User: The target is the cell wall assembly/cell proliferation coordinating protein, a KNR4-like protein from Bacillota.

Target sequence: MCTESHIYGRSISVKDILNLIKNKSKFYSIGNISEENIKEAELILNIRFASDYRMIIKEYGAVTFSGHELTGICNSKRLNVVDVTKEERKYNKVPEDWYVIEQANIDDIVIWQDTNGAVYQTMPNKKPIKLCNSLLEYIDF

Starting nanobody sequence: DVQLVESGGGLVQPGGSLRLSCAASESDISKYWMAWYRQGPGEQRELVAVILKSGSANYADSVKGRFTISRDNAKNMVYLLMSNLRPEDTAVYYCNRYNARPWGQGTQVTVSS

Predicted structure:
Amino acid sequence: MCTESHIYGRSISVKDILNLIKNKSKFYSIGNISEENIKEAELILNIRFASDYRMIIKEYGAVTFSGHELTGICNSKRLNVVDVTKEERKYNKVPEDWYVIEQANIDDIVIWQDTNGAVYQTMPNKKPIKLCNSLLEYIDF
Amino acid sequence: DVQLVESGGGLVQPGGSLRLSCAASESDISKYWMAWYRQGPGEQRELVAVILKSGSANYADSVKGRFTISRDNAKNMVYLLMSNLRPEDTAVYYCNRYNARPWGQGTQVTVSS
Repeated sequence: MCTESHIYGRSISVKDILNLIKNKSKFYSIGNISEENIKEAELILNIRFASDYRMIIKEYGAVTFSGHELTGICNSKRLNVVDVTKEERKYNKVPEDWYVIEQANIDDIVIWQDTNGAVYQTMPNKKPIKLCNSLLEYIDF
Repeated sequence: DVQLVESGGGLVQPGGSLRLSCAASESDISKYWMAWYRQGPGEQRELVAVILKSGSANYADSVKGRFTISRDNAKNMVYLLMSNLRPEDTAVYYCNRYNARPWGQGTQVTVSS
């Protein structure tokens, strides 16, 4: 009955991805963070986070589940998106508007996202490969 | 866990073609992203192609336009059609769910004049 824009306009992407993550096994969240902290991270990295990533970090800060450790805004340098992105930019030749969403525990694989939501994989000395179009697709592989 | 068996490799001249097959025996591959990887002599294993649950595919730049990944969910099979092969495509080719372990034995592709 209700149209997508009235009930689901903002919520389809937000509710789908947040609920997907919350229902994953071994889900753990550091907790929500302020919009100001997100804007500070975007300023430091000179990027804009894609909407799905932005919603995850706002609600969960940084999150782990089902063998995934996503970057976010947190005190851990290992998971902090600013620290990880700056470090990985030294070793991977990627566009300046990409940020790291996960350092995979396999073969030095790094997972990046651009401002439009596209998700990419890099490895040392290899060109990036686009994997999918959104974080929602990525975490549901 | 899911058992995946690669086949179809062999010796081929430059410019030739091969079709690799990947048979899954236990899990319904329709629920997963599937991928082909390769590892050349003295090189790191690299992602060659990935096919999403939707059937959309993405490729490494080095093979774009020459390789085609496909899936047959009814037969629980994944394929890699390789065309216009070059010596640098020489590698062991592996099939797996994207970003999963363990690796199978792979299938050797050798491109030599």

Expert: All structures and effects here are computed predictions, and none has been confirmed by experiment.

User: Numbering each chain sequentially, what happens with Asn99 to Pro in the nanobody's CDR3? The asparagine rests against the target's Phe141.

Expert: Predicted affinity is much lower. No reliable pose emerges, so the new contacts are unknown. Proline restricts the backbone and may distort the loop beside Phe141. The starting design remains the template.

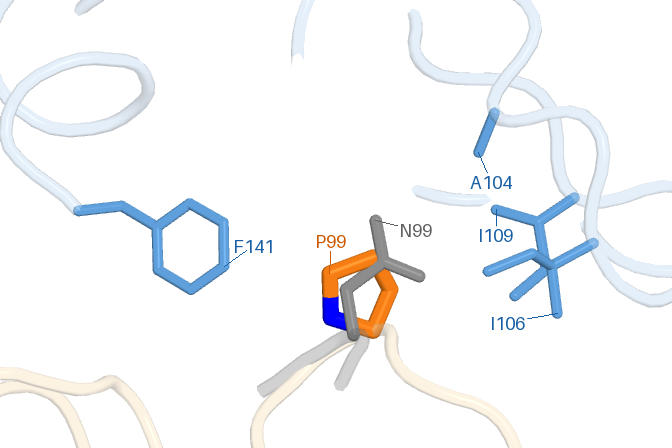
Asn99 to Pro near Ala104, Ile106, Ile109 and Phe141, with the old side chain gray, the new one orange and target residues blue. Only one of the repeated predictions is pictured each time, with dashes for its possible hydrogen bonds; the text follows the consensus of the predictions, so the two can differ.

User: What about Trp33 to Ile in CDR1? The tryptophan lies across the target's Leu131, Cys132, Glu137, Tyr138 and Phe141.

Expert: This edit is expected to reduce affinity sharply and is not kept. The complex cannot be modelled with confidence. With its neighbors unchanged, isoleucine may be unable to cover the patch that the broad ring spans.

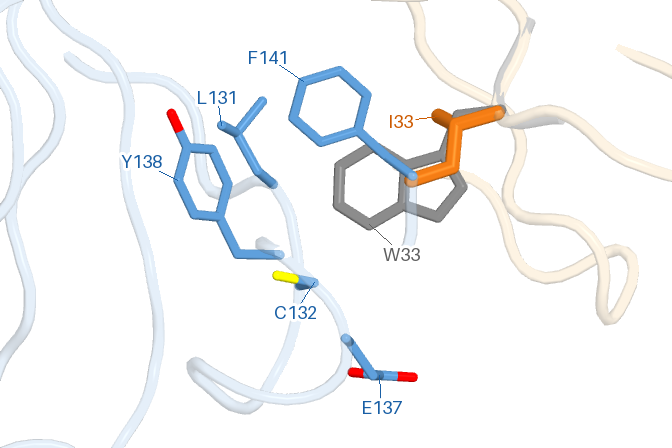
Trp33 to Ile, overlaid on the template's pose, near target Leu131, Tyr138 and Phe141.

User: And Tyr98 to Glu in CDR3? The tyrosine hydrogen-bonds to the target's Gln121 and packs against it, Leu131 and Phe141.

Expert: Predicted affinity is far lower, so Tyr98 stays. The binding arrangement becomes uncertain. Glutamate removes the ring and brings a charge toward hydrophobic side chains, where shedding water is probably costly.

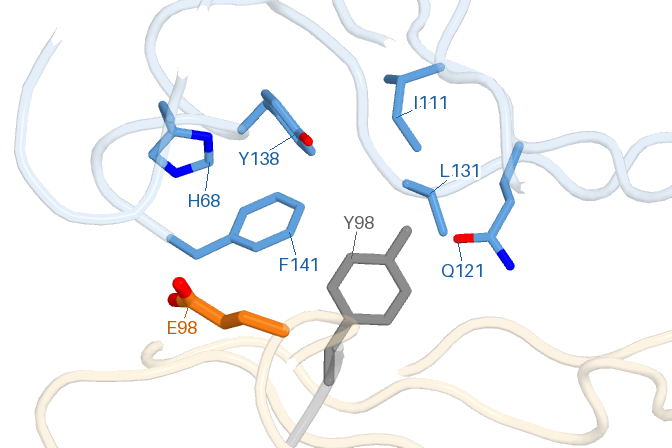
Tyr98 to Glu beside target Gln121, Leu131 and Phe141.

User: How does Trp33 to Lys fare, at the patch around the target's Leu131 and Phe141?

Expert: A large loss of affinity is expected, and the template is unchanged. There is no trustworthy pose. Lysine could in principle pair with the target's Glu137, but a thin, charged chain seems a poor cover for this largely hydrophobic surface.

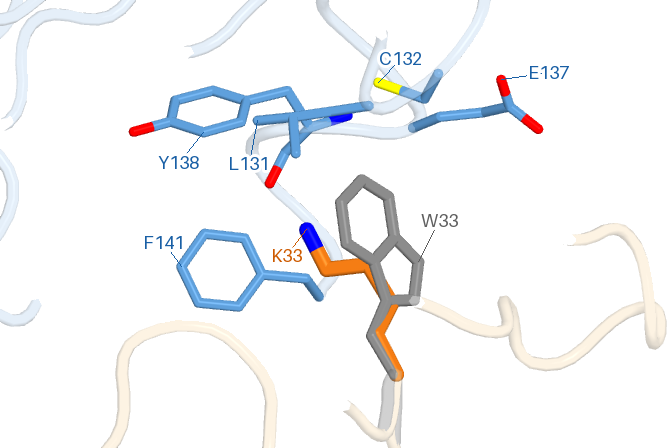
Trp33 to Lys, placed on the template's pose, near target Leu131, Glu137 and Phe141.

User: What does Leu52 to Tyr do in CDR2? The leucine touches the target's Cys132 and Glu137.

Expert: It is expected to reduce affinity greatly, so Leu52 remains. The nanobody has no dependable placement. The longer, rigid ring may not fit the space that leucine occupies.

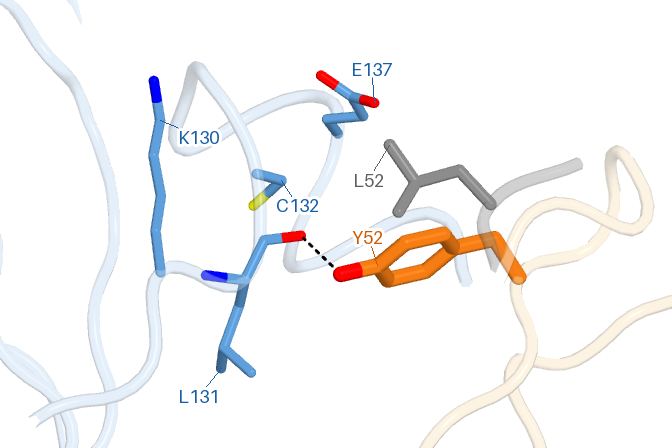
Leu52 to Tyr beside target Cys132 and Glu137.

User: Suppose Trp33 to Tyr, Leu52 to Tyr, Lys53 to Thr and Arg101 to Ile come together. Trp33 and Leu52 both touch the target's Cys132. Lys53 forms a salt bridge with Asp140 and a hydrogen bond to its backbone, while Arg101 packs on Ile106 and pairs with Asp107.

Expert: Predicted affinity is much lower, and the set is dropped. No convincing complex forms. The variant removes the positive partners of both aspartates, but Leu52 to Tyr is damaging alone, so the other edits cannot be judged separately.

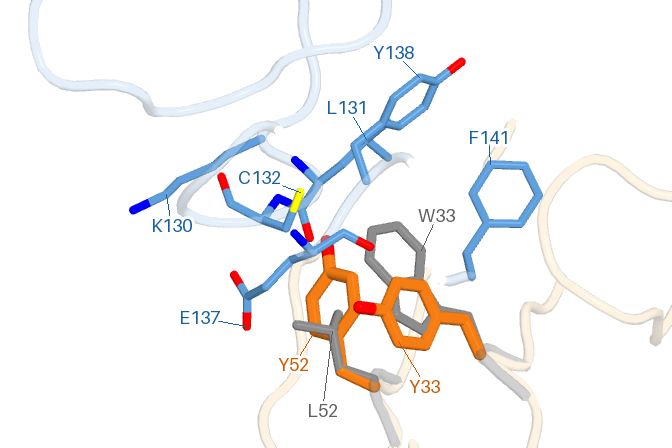
Trp33 to Tyr and Leu52 to Tyr, overlaid on the template's pose, near target Cys132, Glu137 and Phe141.

User: What about Asn58 to Asp in CDR2? The asparagine packs on the target's Lys130 and hydrogen-bonds to the backbone of Leu131.

Expert: Affinity is predicted to fall steeply, so Asn58 stays. The pose is unresolved. Aspartate has nearly the same shape but lacks the amide hydrogen-bond donor, which may matter more here than any attraction to Lys130.

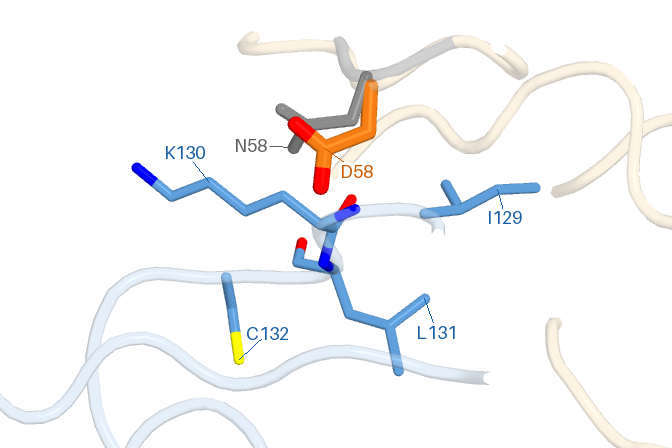
Asn58 to Asp, placed on the template's pose, beside target Lys130 and Leu131.

User: And Trp33 to Leu, replacing the ring that spans the target's Leu131, Tyr138 and Phe141?

Expert: Here predicted affinity is far lower, and the edit is set aside. Again the pose is unreliable. Hydrophobic character alone apparently cannot replace tryptophan while the surrounding residues stay as they are.

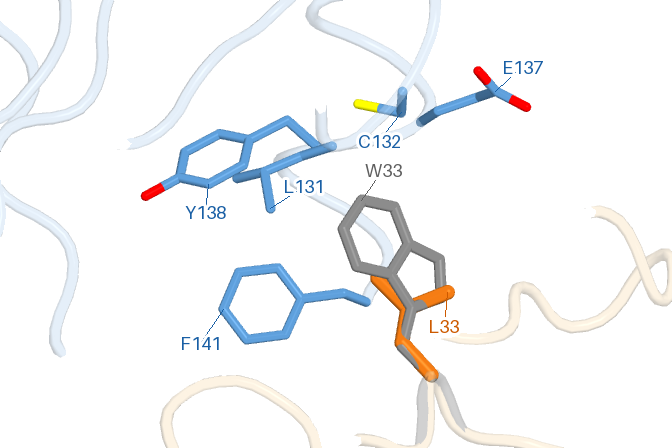
Trp33 to Leu, overlaid on the template's pose, near target Leu131, Tyr138 and Phe141.

User: What happens with Tyr59 to Arg in CDR2? The tyrosine only grazes the target's Ile129.

Expert: This is expected to enhance affinity, and the variant becomes the template. Arginine also just brushes Ile129. Elsewhere, the nanobody's Val50 gains contact with Leu131, and Trp33 loses Glu137. The effect may come from a small shift in seating, since the arginine's own contacts do not explain it.

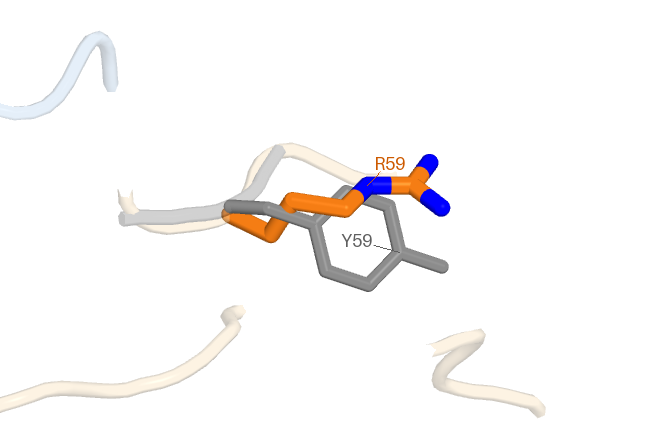
Tyr59 to Arg, with no target residue near enough to draw.

User: How about Val50 to Leu in CDR2, where valine now packs on the target's Leu131?

Expert: Predicted affinity is essentially unchanged, and the template keeps valine. Leucine meets the same Leu131, so the extra carbon seems to fit without finding a new partner.

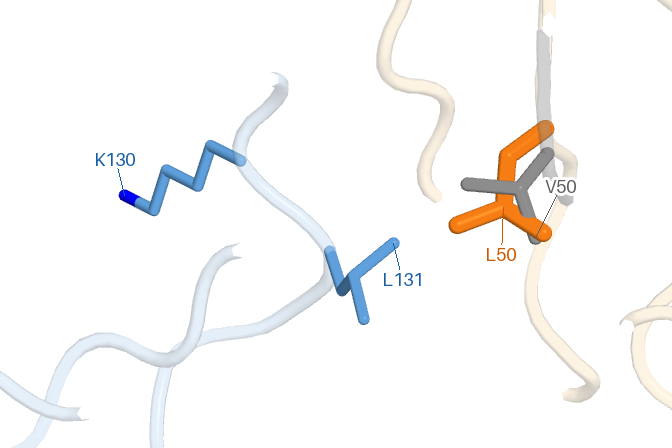
Val50 to Leu beside target Lys130 and Leu131.

User: What does Asn99 to Tyr do, where asparagine touches the target's Phe141?

Expert: It is expected to reduce affinity substantially and is not adopted. The model finds no credible pose. The nearby target surface is hydrophobic, but a large, rigid ring may crowd it.

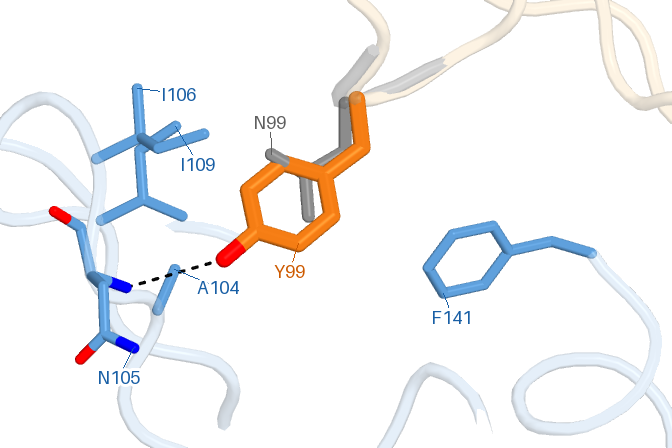
Asn99 to Tyr near target Ile106, Ile109 and Phe141.

User: And Tyr98 to His? In this template, tyrosine hydrogen-bonds to the target's Gln121 and packs on Leu131 and Phe141.

Expert: Predicted affinity is much lower, so tyrosine is retained. The new contacts cannot be established. Histidine is aromatic but shorter and more polar, and like glutamate it probably cannot both reach Gln121 and fill the hydrophobic site.

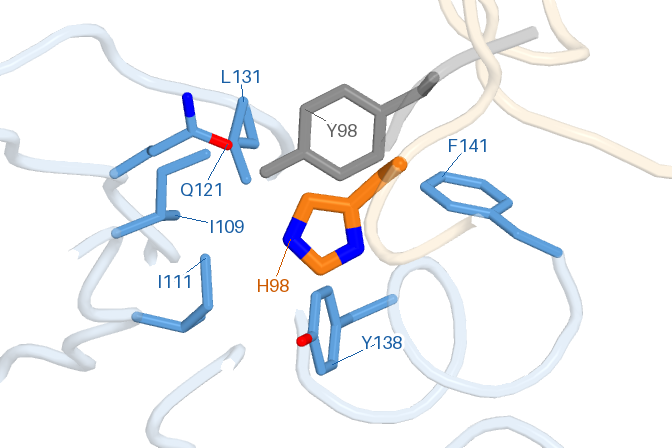
Tyr98 to His beside target Gln121, Leu131 and Phe141.

User: What about Arg59 to Phe? The arginine makes only glancing contact with the target's Ile129.

Expert: A large drop in affinity is predicted, and Arg59 stays. Phenylalanine skims Ile129 too, while the nanobody's Val50 loses Leu131. That packing accompanies arginine but neither aromatic residue, suggesting an indirect effect, though the contacts do not account for so large a change.

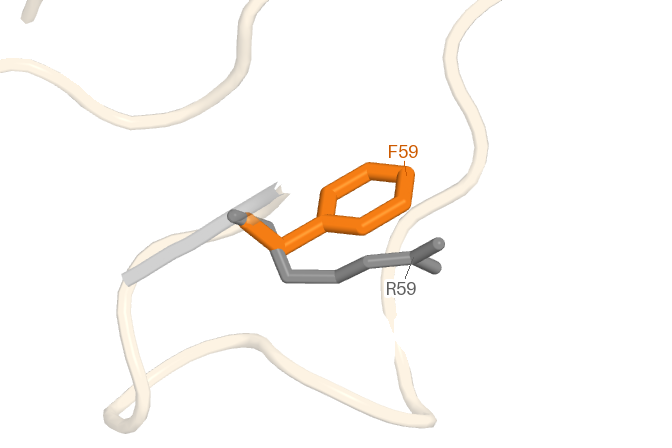
Arg59 to Phe, with no target residue close enough to show.

User: Suppose Tyr32 to Ser, Trp33 to Ser, Val50 to Leu and Asn99 to Leu are combined. Tyr32 has no steady target contact. Trp33 covers the target's Leu131, Cys132, Tyr138 and Phe141, Val50 touches Leu131, and Asn99 touches Phe141.

Expert: Predicted affinity is higher, and all these edits enter the template. Ser33 packs on Phe141, and Ser32 brushes it. Leu50 reaches both Leu131 and Phe141, while Leu99 lightly touches Ala104, Ile106 and Ile109. The nanobody's Leu52 also gains Phe141, and Arg101 loses its salt bridge with Asp107.

Removing the bulky tryptophan may let the CDR2 leucines close around Phe141, which could explain why a small residue at 33 is tolerated here. No single edit can take the credit, and Val50 to Leu alone is neutral.

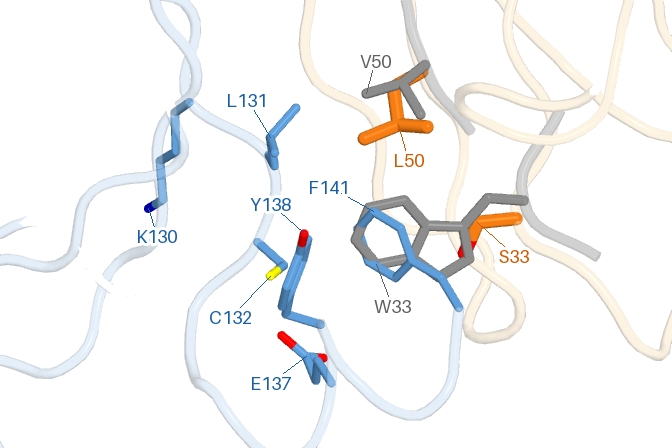
Trp33 to Ser and Val50 to Leu near target Leu131, Cys132 and Phe141.

User: What happens with Ala100 to Gly in CDR3? The alanine has no lasting contact with the target.

Expert: The edit is expected to enhance affinity and is carried forward. Glycine makes no steady contact either, so the contacts offer no explanation. Extra backbone freedom may help the loop settle.

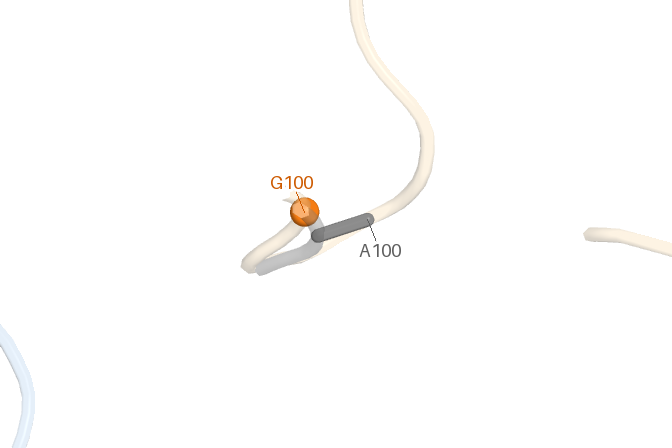
Ala100 to Gly, with no target residue near enough to draw.

User: Which design is best overall?

Expert: That variant, which carries Tyr32 to Ser, Trp33 to Ser, Val50 to Leu, Tyr59 to Arg, Asn99 to Leu and Ala100 to Gly. Its predicted affinity is far higher than the starting design's, and its interface is confidently modelled.

Final sequence: DVQLVESGGGLVQPGGSLRLSCAASESDISKSSMAWYRQGPGEQRELVALILKSGSANRADSVKGRFTISRDNAKNMVYLLMSNLRPEDTAVYYCNRYLGRPWGQGTQVTVSS

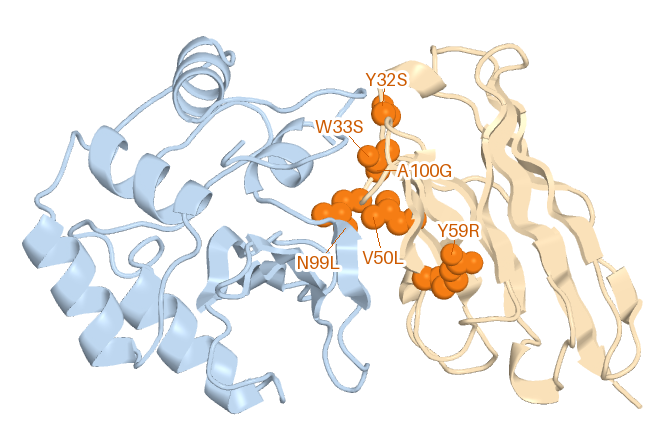
The whole final complex, with the target pale blue, the nanobody pale orange and side chains that differ from the start as orange spheres.

User: What does this target want from a binder?

Expert: The predictions favor hydrophobic packing around the target's Leu131 and Phe141, supplied by the nanobody's Leu50, Leu52 and Tyr98 alongside a small Ser33. Around that core, they favor tyrosine at 98 bonding to Gln121 and a neutral amide at 58 bonding to the Leu131 backbone. Arg59 and Gly100 appear to help indirectly.

The modelled interface also retains salt bridges from the nanobody's Lys53 to Asp140 and Glu46 to Lys126. Framework residues Leu47 and Ala60 pack on the target's Ile129, and Gln44 on Met123. None of these is tested by a single edit.

The predictions disfavor glutamate or histidine at 98, aspartate at 58, tyrosine at 52, phenylalanine at 59, and proline or tyrosine at 99. They also disfavor swapping Trp33 alone for isoleucine, leucine or lysine: giving up that ring is favorable only in the variant that also reshapes its neighbors.